Q: The target is spermidine acetyltransferase from Pontibacillus: MTSIKLVPVTKSNWLKCVKLNVKEDQKPFIASNLFSIAEYQFFDHMRMRAIYYGKEMIGFAMYGLDEDEGGLWIYRFMIDENYQDRGLGRESFQCVMDDVKDWARRLNKQHVTISYAPENDRGKAFYQQLGFETTGDVIEGEEVARYPLFRN

The starting design is a 90-residue minibinder: MAYTSEEKLKVLRRLVYRAIDAAKDDDEESLESLLELVEHFAEEVPGDPDLAAIARRVFDIPADFPDKEAALEDIAAEVDELFEEREAEQ

This is the structural model for those sequences.
Amino acid sequence: MTSIKLVPVTKSNWLKCVKLNVKEDQKPFIASNLFSIAEYQFFDHMRMRAIYYGKEMIGFAMYGLDEDEGGLWIYRFMIDENYQDRGLGRESFQCVMDDVKDWARRLNKQHVTISYAPENDRGKAFYQQLGFETTGDVIEGEEVARYPLFRN
Amino acid sequence: MAYTSEEKLKVLRRLVYRAIDAAKDDDEESLESLLELVEHFAEEVPGDPDLAAIARRVFDIPADFPDKEAALEDIAAEVDELFEEREAEQ
Repeated sequence: MTSIKLVPVTKSNWLKCVKLNVKEDQKPFIASNLFSIAEYQFFDHMRMRAIYYGKEMIGFAMYGLDEDEGGLWIYRFMIDENYQDRGLGRESFQCVMDDVKDWARRLNKQHVTISYAPENDRGKAFYQQLGFETTGDVIEGEEVARYPLFRN
Repeated sequence: MAYTSEEKLKVLRRLVYRAIDAAKDDDEESLESLLELVEHFAEEVPGDPDLAAIARRVFDIPADFPDKEAALEDIAAEVDELFEEREAEQ
């Protein structure tokens, strides 16, 4: 059975990440992987992960501590257009959440935060179905949502 | 949300300066990776002739040191002027 794996983005695989593309109608809402990788050069406490399905790189995620707010954020999550609508997005995001949960435990953080453009209906629906709830806040024109990582 | 042209220029400028540092440190592996990143990043904004010109200049950087560092510093000055010009105009 082919499984989803997260692999660190390195000098040996970053160009492959750059070649991944979302669908055309998604591009206004998601920065390119090139932009995300370039941005990583300037931030501490940030994780970049290539998402593999078996031997194939199918996606990219970037998450870490926000310097201003101080909590854990997922800044980027994308699945290449050729691998969308196959259930792989949900499975991949769960792998990211597992890594975030492990990191949050060590940092004593109780939730993870995301944001999305209000017009990004597909992204909003995806995160809401995964259990993210809007906070009512808007940051730089994007709605903010949170997921509680631990219960009980 | 996608980043603005101004934000992209800010990142491009930082990448060029990191390439200068790598050149000064004689760190060829980092320099090669950074130059590839700069080139691809400058080309990400299709239809922008100023960024396309920067990408061409990065592609044409001389292989021979010390001309490589001087070329990078010239590119950085050009990017700085472009950033300041576009920030002041909008």

Where do they meet?

A: The binder's first two helices cover a largely hydrophobic patch formed by target Trp14, Leu34, Phe35, Ala38 and Phe42, while its N-terminal tail follows the target's backbone at Pro28 and Phe29. All structures and binding outcomes here are computed, not measured. Each round is compared with the baseline, the best design so far.

Q: What does p.Leu37Gln do to the binder?

A: Leu37, on binder helix 2, rests against target Trp14 and Ala38. The swap comes out behind in the prediction. No reliable binding arrangement emerges, probably because a polar amide suits this greasy surface poorly.

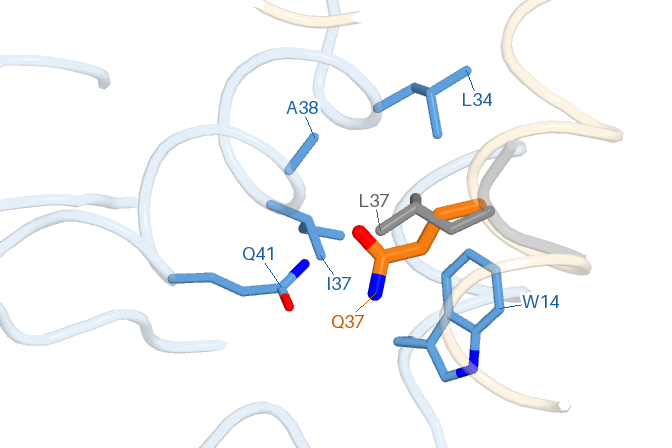
The p.Leu37Gln swap near target Trp14 and Ala38, with the old side chain gray, the new one orange and target residues blue. The close-ups each come from a single predicted structure, whose polar contacts are dashed; the description keeps to bonds found in a majority of the models.

Q: And p.Val11Ile with p.Leu15Met?

A: On binder helix 1, Val11 touches target Phe35 and Ala38, and Leu15 touches target Ala38 and Phe42. Predicted binding is about level, so the baseline stays. Ile11 adds target Glu39, which also forms a salt bridge with binder Arg14, but Met15 loses target Phe42. Gains and losses may cancel.

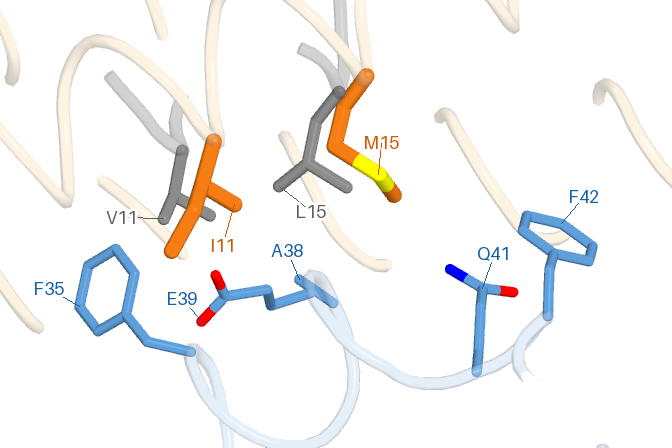
The p.Val11Ile and p.Leu15Met swaps beside target Phe35, Ala38, Glu39 and Phe42.

Q: What about p.Lys8Gln, p.Ser30Phe and p.Glu44Asp together?

A: Binder Lys8 lies against target Phe35, binder Ser30 has no lasting contact, and binder Glu44 hydrogen-bonds to target Ser32 and touches target Leu34. The variant is predicted to bind more weakly, and its placement is uncertain. Aspartate may be too short for that bond, though no swap can be singled out.

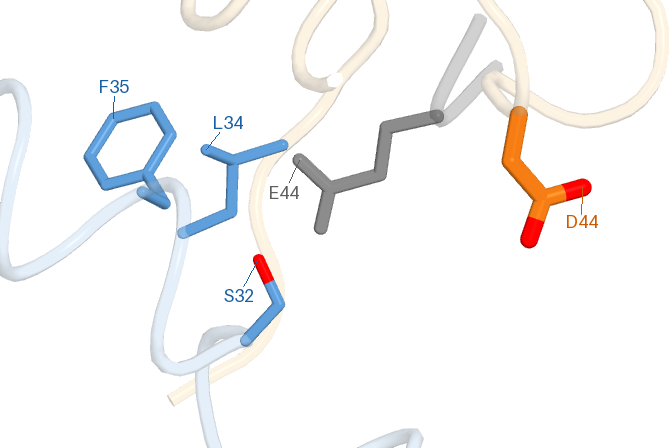
The p.Glu44Asp swap, overlaid on the baseline pose, near target Ser32, Leu34 and Phe35.

Q: How does p.Arg14Lys fare?

A: Binder Arg14 leans on target Phe42. Expected affinity is essentially unchanged, and the swap is not kept. Lysine finds no steady partner, suggesting that the contact matters little in this baseline.

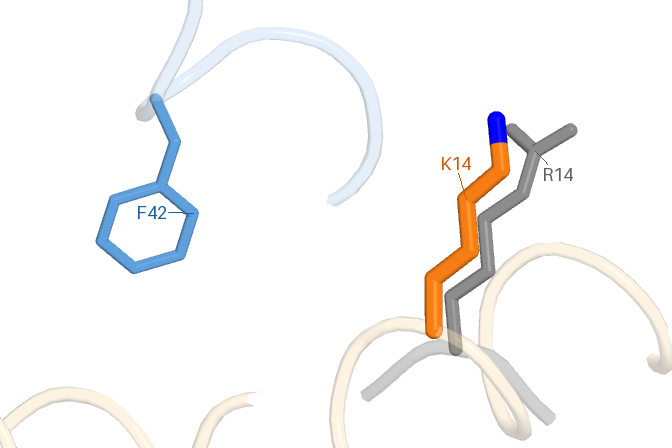
The p.Arg14Lys swap beside target Phe42.

Q: Suppose p.Arg18Leu, p.Leu37Phe and p.Glu44Arg are combined?

A: Binder Arg18 bonds to the backbone of target Gln41 and touches Phe42. Binder Leu37 meets target Trp14 and Ala38, and binder Glu44 meets target Ser32 and Leu34. This is a poorer predicted binder, with no dependable fit. Lost hydrogen bonds or crowding by phenylalanine could be responsible.

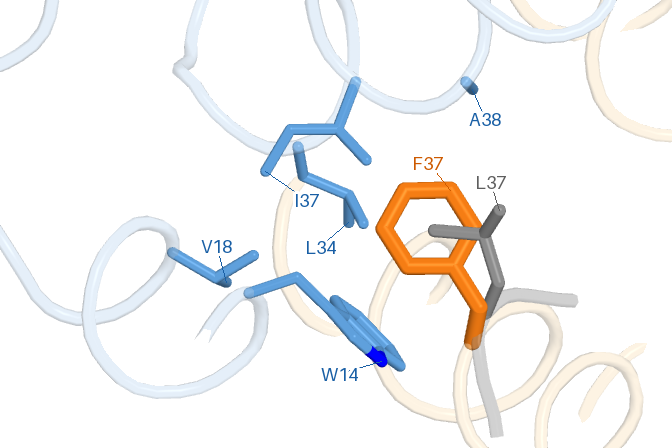
The p.Leu37Phe swap, overlaid on the baseline pose, near target Trp14, Leu34 and Ala38.

Q: What happens with p.Phe41Trp?

A: Binder Phe41 sits against target Leu34, Phe35 and Ala38. The swap is expected to reduce affinity. The new contacts are uncertain, but the larger indole may not fit.

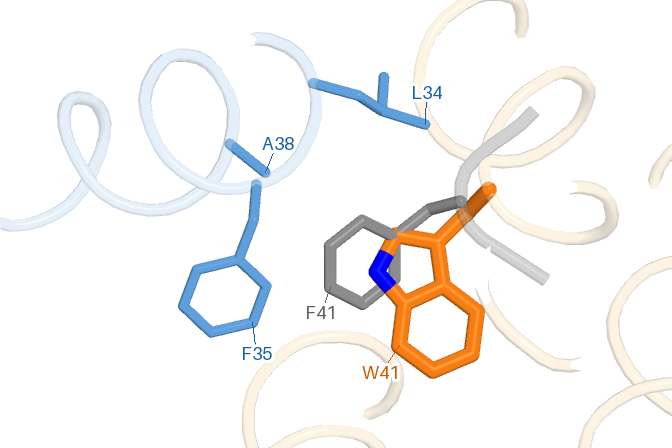
The p.Phe41Trp swap among target Leu34, Phe35 and Ala38.

Q: And p.Arg18Phe?

A: Binder Arg18 links to the backbone of target Gln41 and flanks target Phe42. Its replacement comes out behind in the prediction, without a clear docking position. A phenyl ring cannot donate that hydrogen bond, which may be why.

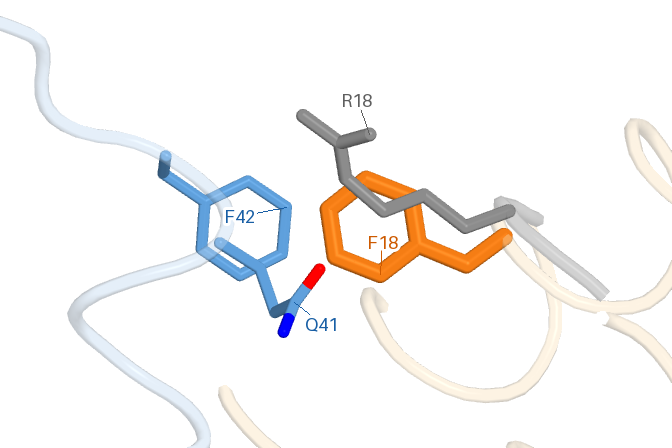
The p.Arg18Phe swap, overlaid on the baseline pose, beside target Gln41 and Phe42.

Q: What of p.Arg14Gln plus p.Phe41Tyr?

A: Binder Arg14 touches target Phe42, while binder Phe41 covers target Leu34, Phe35 and Ala38. The pair is predicted to bind more weakly. No trustworthy complex results; burying tyrosine's hydroxyl might be costly, but glutamine could also contribute.

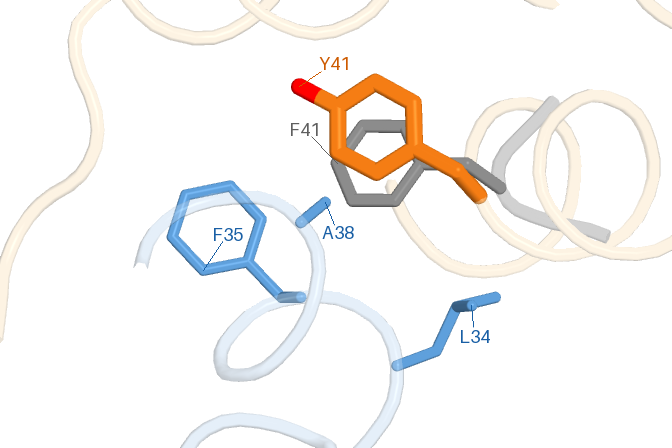
The p.Phe41Tyr swap near target Leu34, Phe35 and Ala38.

Q: How about p.Glu44Leu?

A: Binder Glu44 bonds to target Ser32, alongside target Leu34. Leucine makes a poorer predicted binder whose position is unresolved. This edge of the patch seems to need a hydrogen-bond acceptor with enough reach.

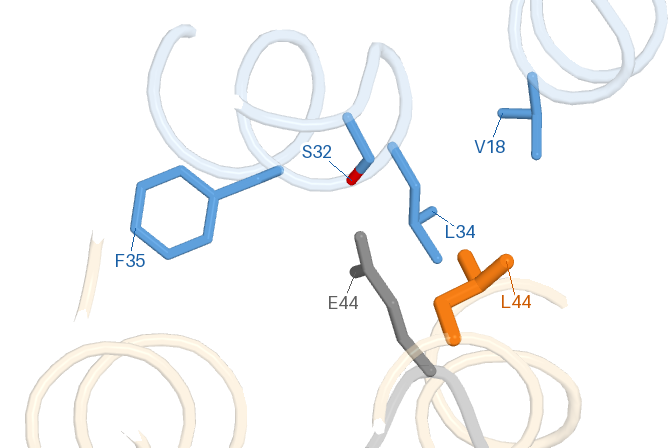
The p.Glu44Leu swap, overlaid on the baseline pose, near target Ser32, Leu34 and Phe35.

Q: What do p.Val11Leu and p.Asp50Gln do?

A: Binder Val11 contacts target Phe35 and Ala38; Asp50, on binder helix 3, has no regular target partner. The pair comes out far ahead in the prediction and becomes the baseline. Leu11 keeps valine's contacts and extends to target Glu39 and Phe42, though binder Phe41 loses target Leu34. Gln50 stays uninvolved, so fuller packing by leucine is plausible, but neither swap is tested alone.

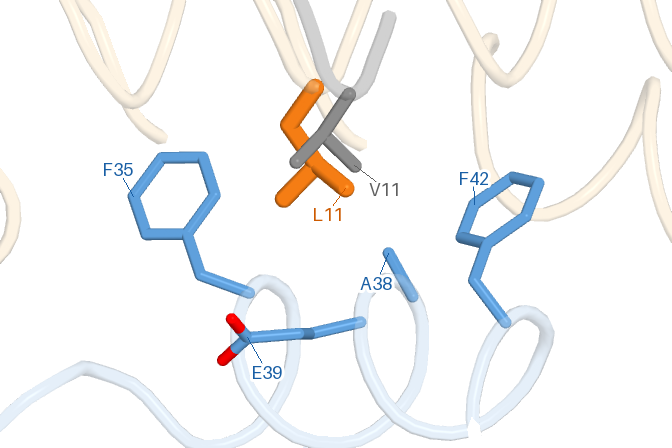
The p.Val11Leu swap among target Phe35, Ala38, Glu39 and Phe42.

Q: And p.Arg14Lys on this baseline?

A: Binder Arg14 still touches target Phe42. This time the swap is expected to enhance affinity, and it is kept. Lysine now holds that contact, and binder Met1 gains a backbone hydrogen bond to target Glu142. Nearby binder Leu11 may help seat the lysine, so a swap's value can depend on its neighbors.

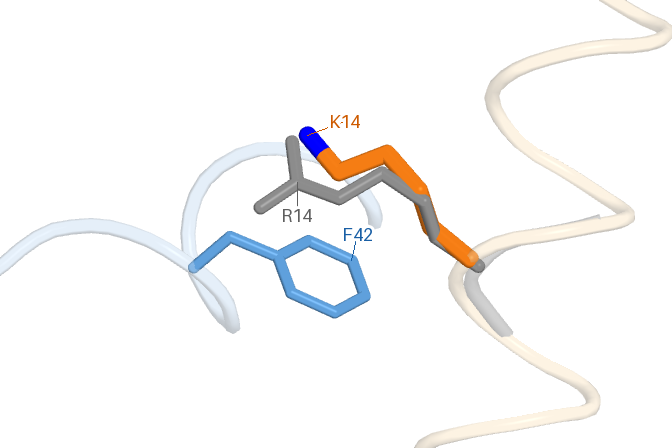
The p.Arg14Lys swap next to target Phe42.

Q: What about p.Leu34Gln?

A: The binder's own Leu34, on helix 2, makes no persistent target contact. The variant is predicted to bind more tightly and is carried forward. Binder Gln34 and Arg18 both gain hydrogen bonds to the side chain of target Gln41. That polar network apparently outweighs the tail's lost bonds to target Pro28 and Glu142.

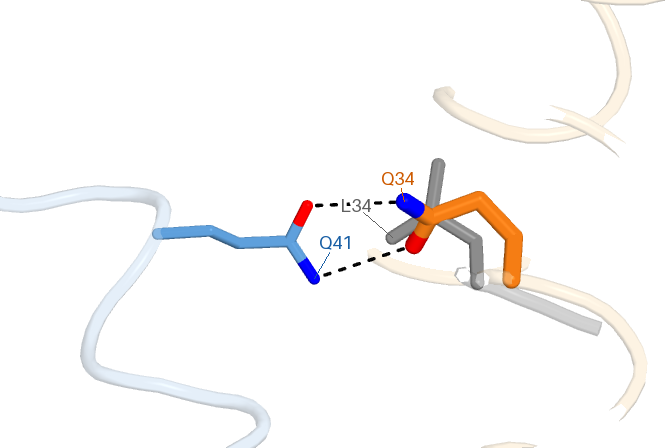
The p.Leu34Gln swap beside target Gln41.

Q: How do p.Tyr3Ile and p.Gln34Phe fare together?

A: Binder Tyr3 touches target Ala31 and hydrogen-bonds to target Glu39, Arg76 and the Phe35 backbone; binder Gln34 bonds to target Gln41. The pair falls far behind in the prediction. Ile3 merely touches target Ala31 and Phe35, while Phe34 lies against target Gln41, which also loses its bonds to binder Arg18. Stripping these polar links is the likely cost, though each swap's share is unknown.

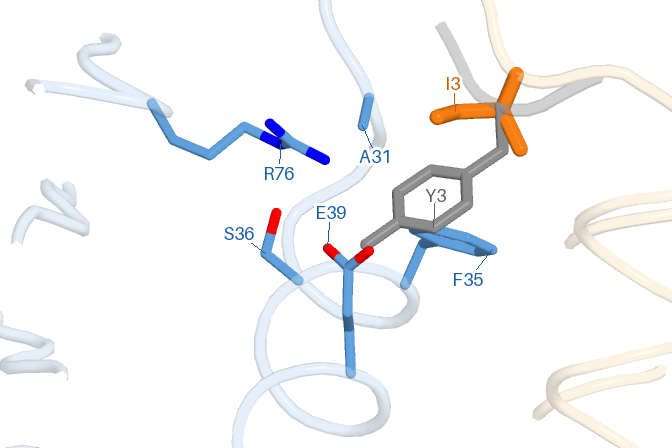
The p.Tyr3Ile swap near target Ala31, Phe35, Glu39 and Arg76.

Q: And p.His40Ala?

A: Binder His40 spans target Leu15 and Leu34. Trimming it is expected to reduce affinity. Alanine reaches only target Leu34, presumably leaving hydrophobic surface uncovered.

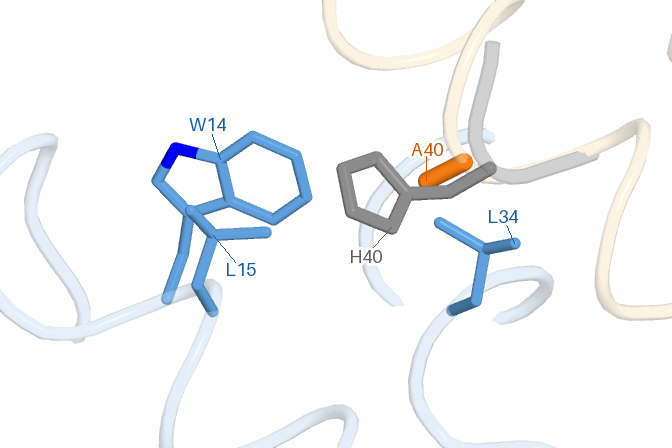
The p.His40Ala swap near target Trp14, Leu15 and Leu34.

Q: What does p.Tyr3His change?

A: Binder Tyr3 engages target Ala31, Phe35, Glu39 and Arg76. The prediction is roughly a tie, so tyrosine stays. Histidine retains contact with target Phe35 and a bond to Glu39, while binder Met1 regains its bond to target Glu142, perhaps offsetting the losses.

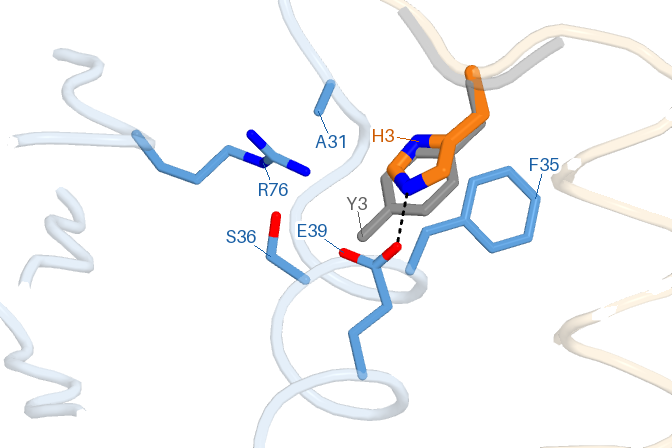
The p.Tyr3His swap near target Ala31, Phe35, Glu39 and Arg76.

Q: What about p.Phe41His?

A: Binder Phe41 now rests on target Phe35 alone. Histidine gives a far poorer predicted binder, with no credible placement. A smaller, more polar ring probably cannot replace the hydrophobic packing.

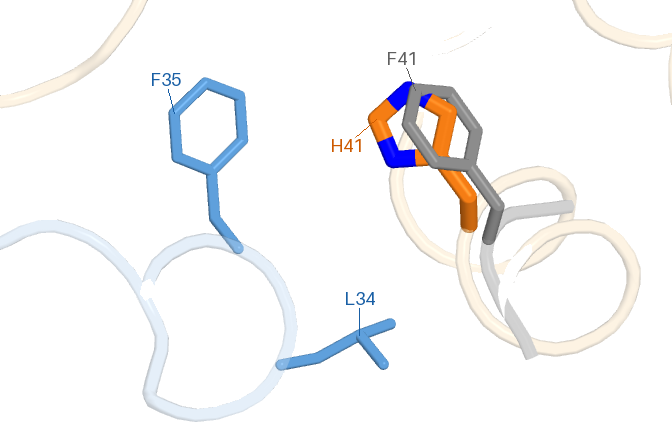
The p.Phe41His swap beside target Leu34 and Phe35.

Q: And a round with p.Met1Arg, p.Tyr3Pro and p.Pro46Ala?

A: Binder Met1 pairs backbones with target Phe29 and touches Glu142. Binder Tyr3 has its network around target Glu39, and binder Pro46 sits in a loop without steady target contact. The combination comes out ahead in the prediction and becomes the baseline. Arg1 keeps methionine's contacts, adding a salt bridge to target Glu119 and a backbone bond to Glu142. Pro3 touches only target Ala31 and Phe35, and binder Ala2 bonds to target Pro28 again. Charge pairing and a stiffer tail may repay tyrosine's lost bonds, but the effects cannot be separated.

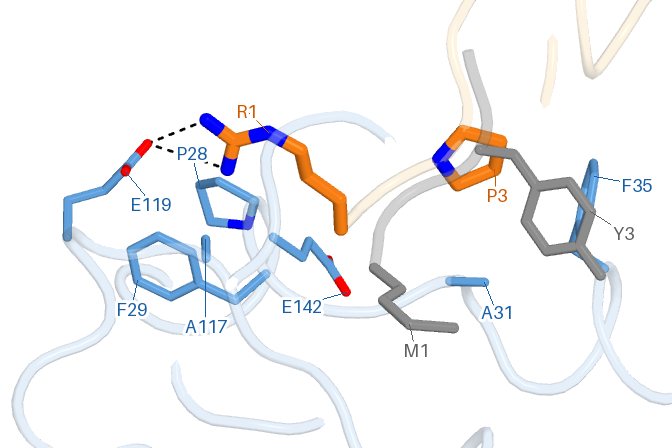
The p.Met1Arg and p.Tyr3Pro swaps near target Phe29, Ala31, Phe35, Glu119 and Glu142.

Q: How does p.Leu37Asn fare?

A: Binder Leu37 still covers target Trp14 and Ala38. The variant is predicted to bind far more weakly. Asparagine only grazes those residues and target Gln41, and binder Lys8 loses target Phe35. As with glutamine, an amide seems a poor substitute for hydrocarbon here.

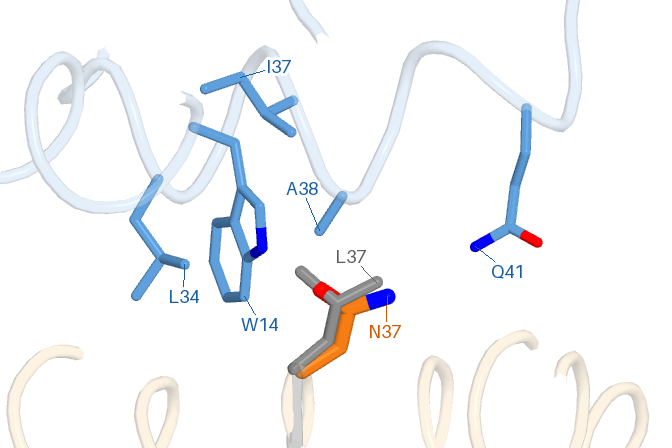
The p.Leu37Asn swap near target Trp14, Ala38 and Gln41.

Q: Which design is best overall?

A: It carries p.Met1Arg, p.Tyr3Pro, p.Val11Leu, p.Arg14Lys, p.Leu34Gln, p.Pro46Ala and p.Asp50Gln. Its interface is confidently modelled, and it is predicted to bind far more tightly than the start.

Its sequence is: RAPTSEEKLKLLRKLVYRAIDAAKDDDEESLESQLELVEHFAEEVAGDPQLAAIARRVFDIPADFPDKEAALEDIAAEVDELFEEREAEQ

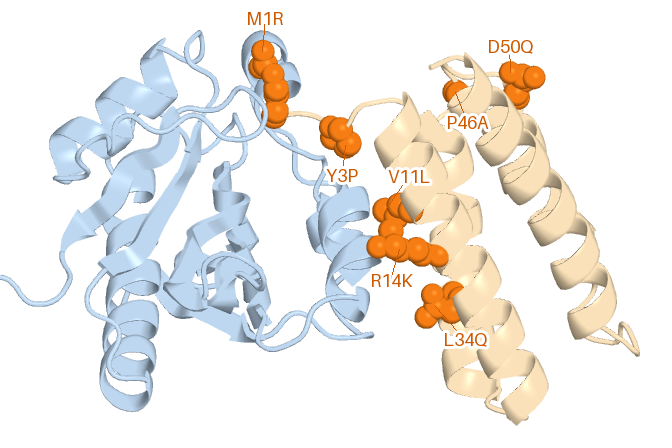
The whole final complex, with the target pale blue, the binder pale orange and side chains that differ from the start as orange spheres.

Q: What does this target want from a binder?

A: The predictions favor a fitted hydrophobic center: binder Leu11, Leu15, Leu37 and Phe41 over target Trp14, Phe35, Ala38 and Phe42. Binder His40 extends the coverage, as does Lys14 when Leu11 is present.

Around the rim, they favor polar partners: binder Gln34 and Arg18 for target Gln41, and binder Glu44 for target Ser32. In the binder's tail, Arg1 near target Glu119 and Pro3 are supported only as part of a combination.

They disfavor amides at binder position 37, tryptophan or histidine at 41, alanine at 40, and hydrophobic replacements for the rim's hydrogen-bonding side chains.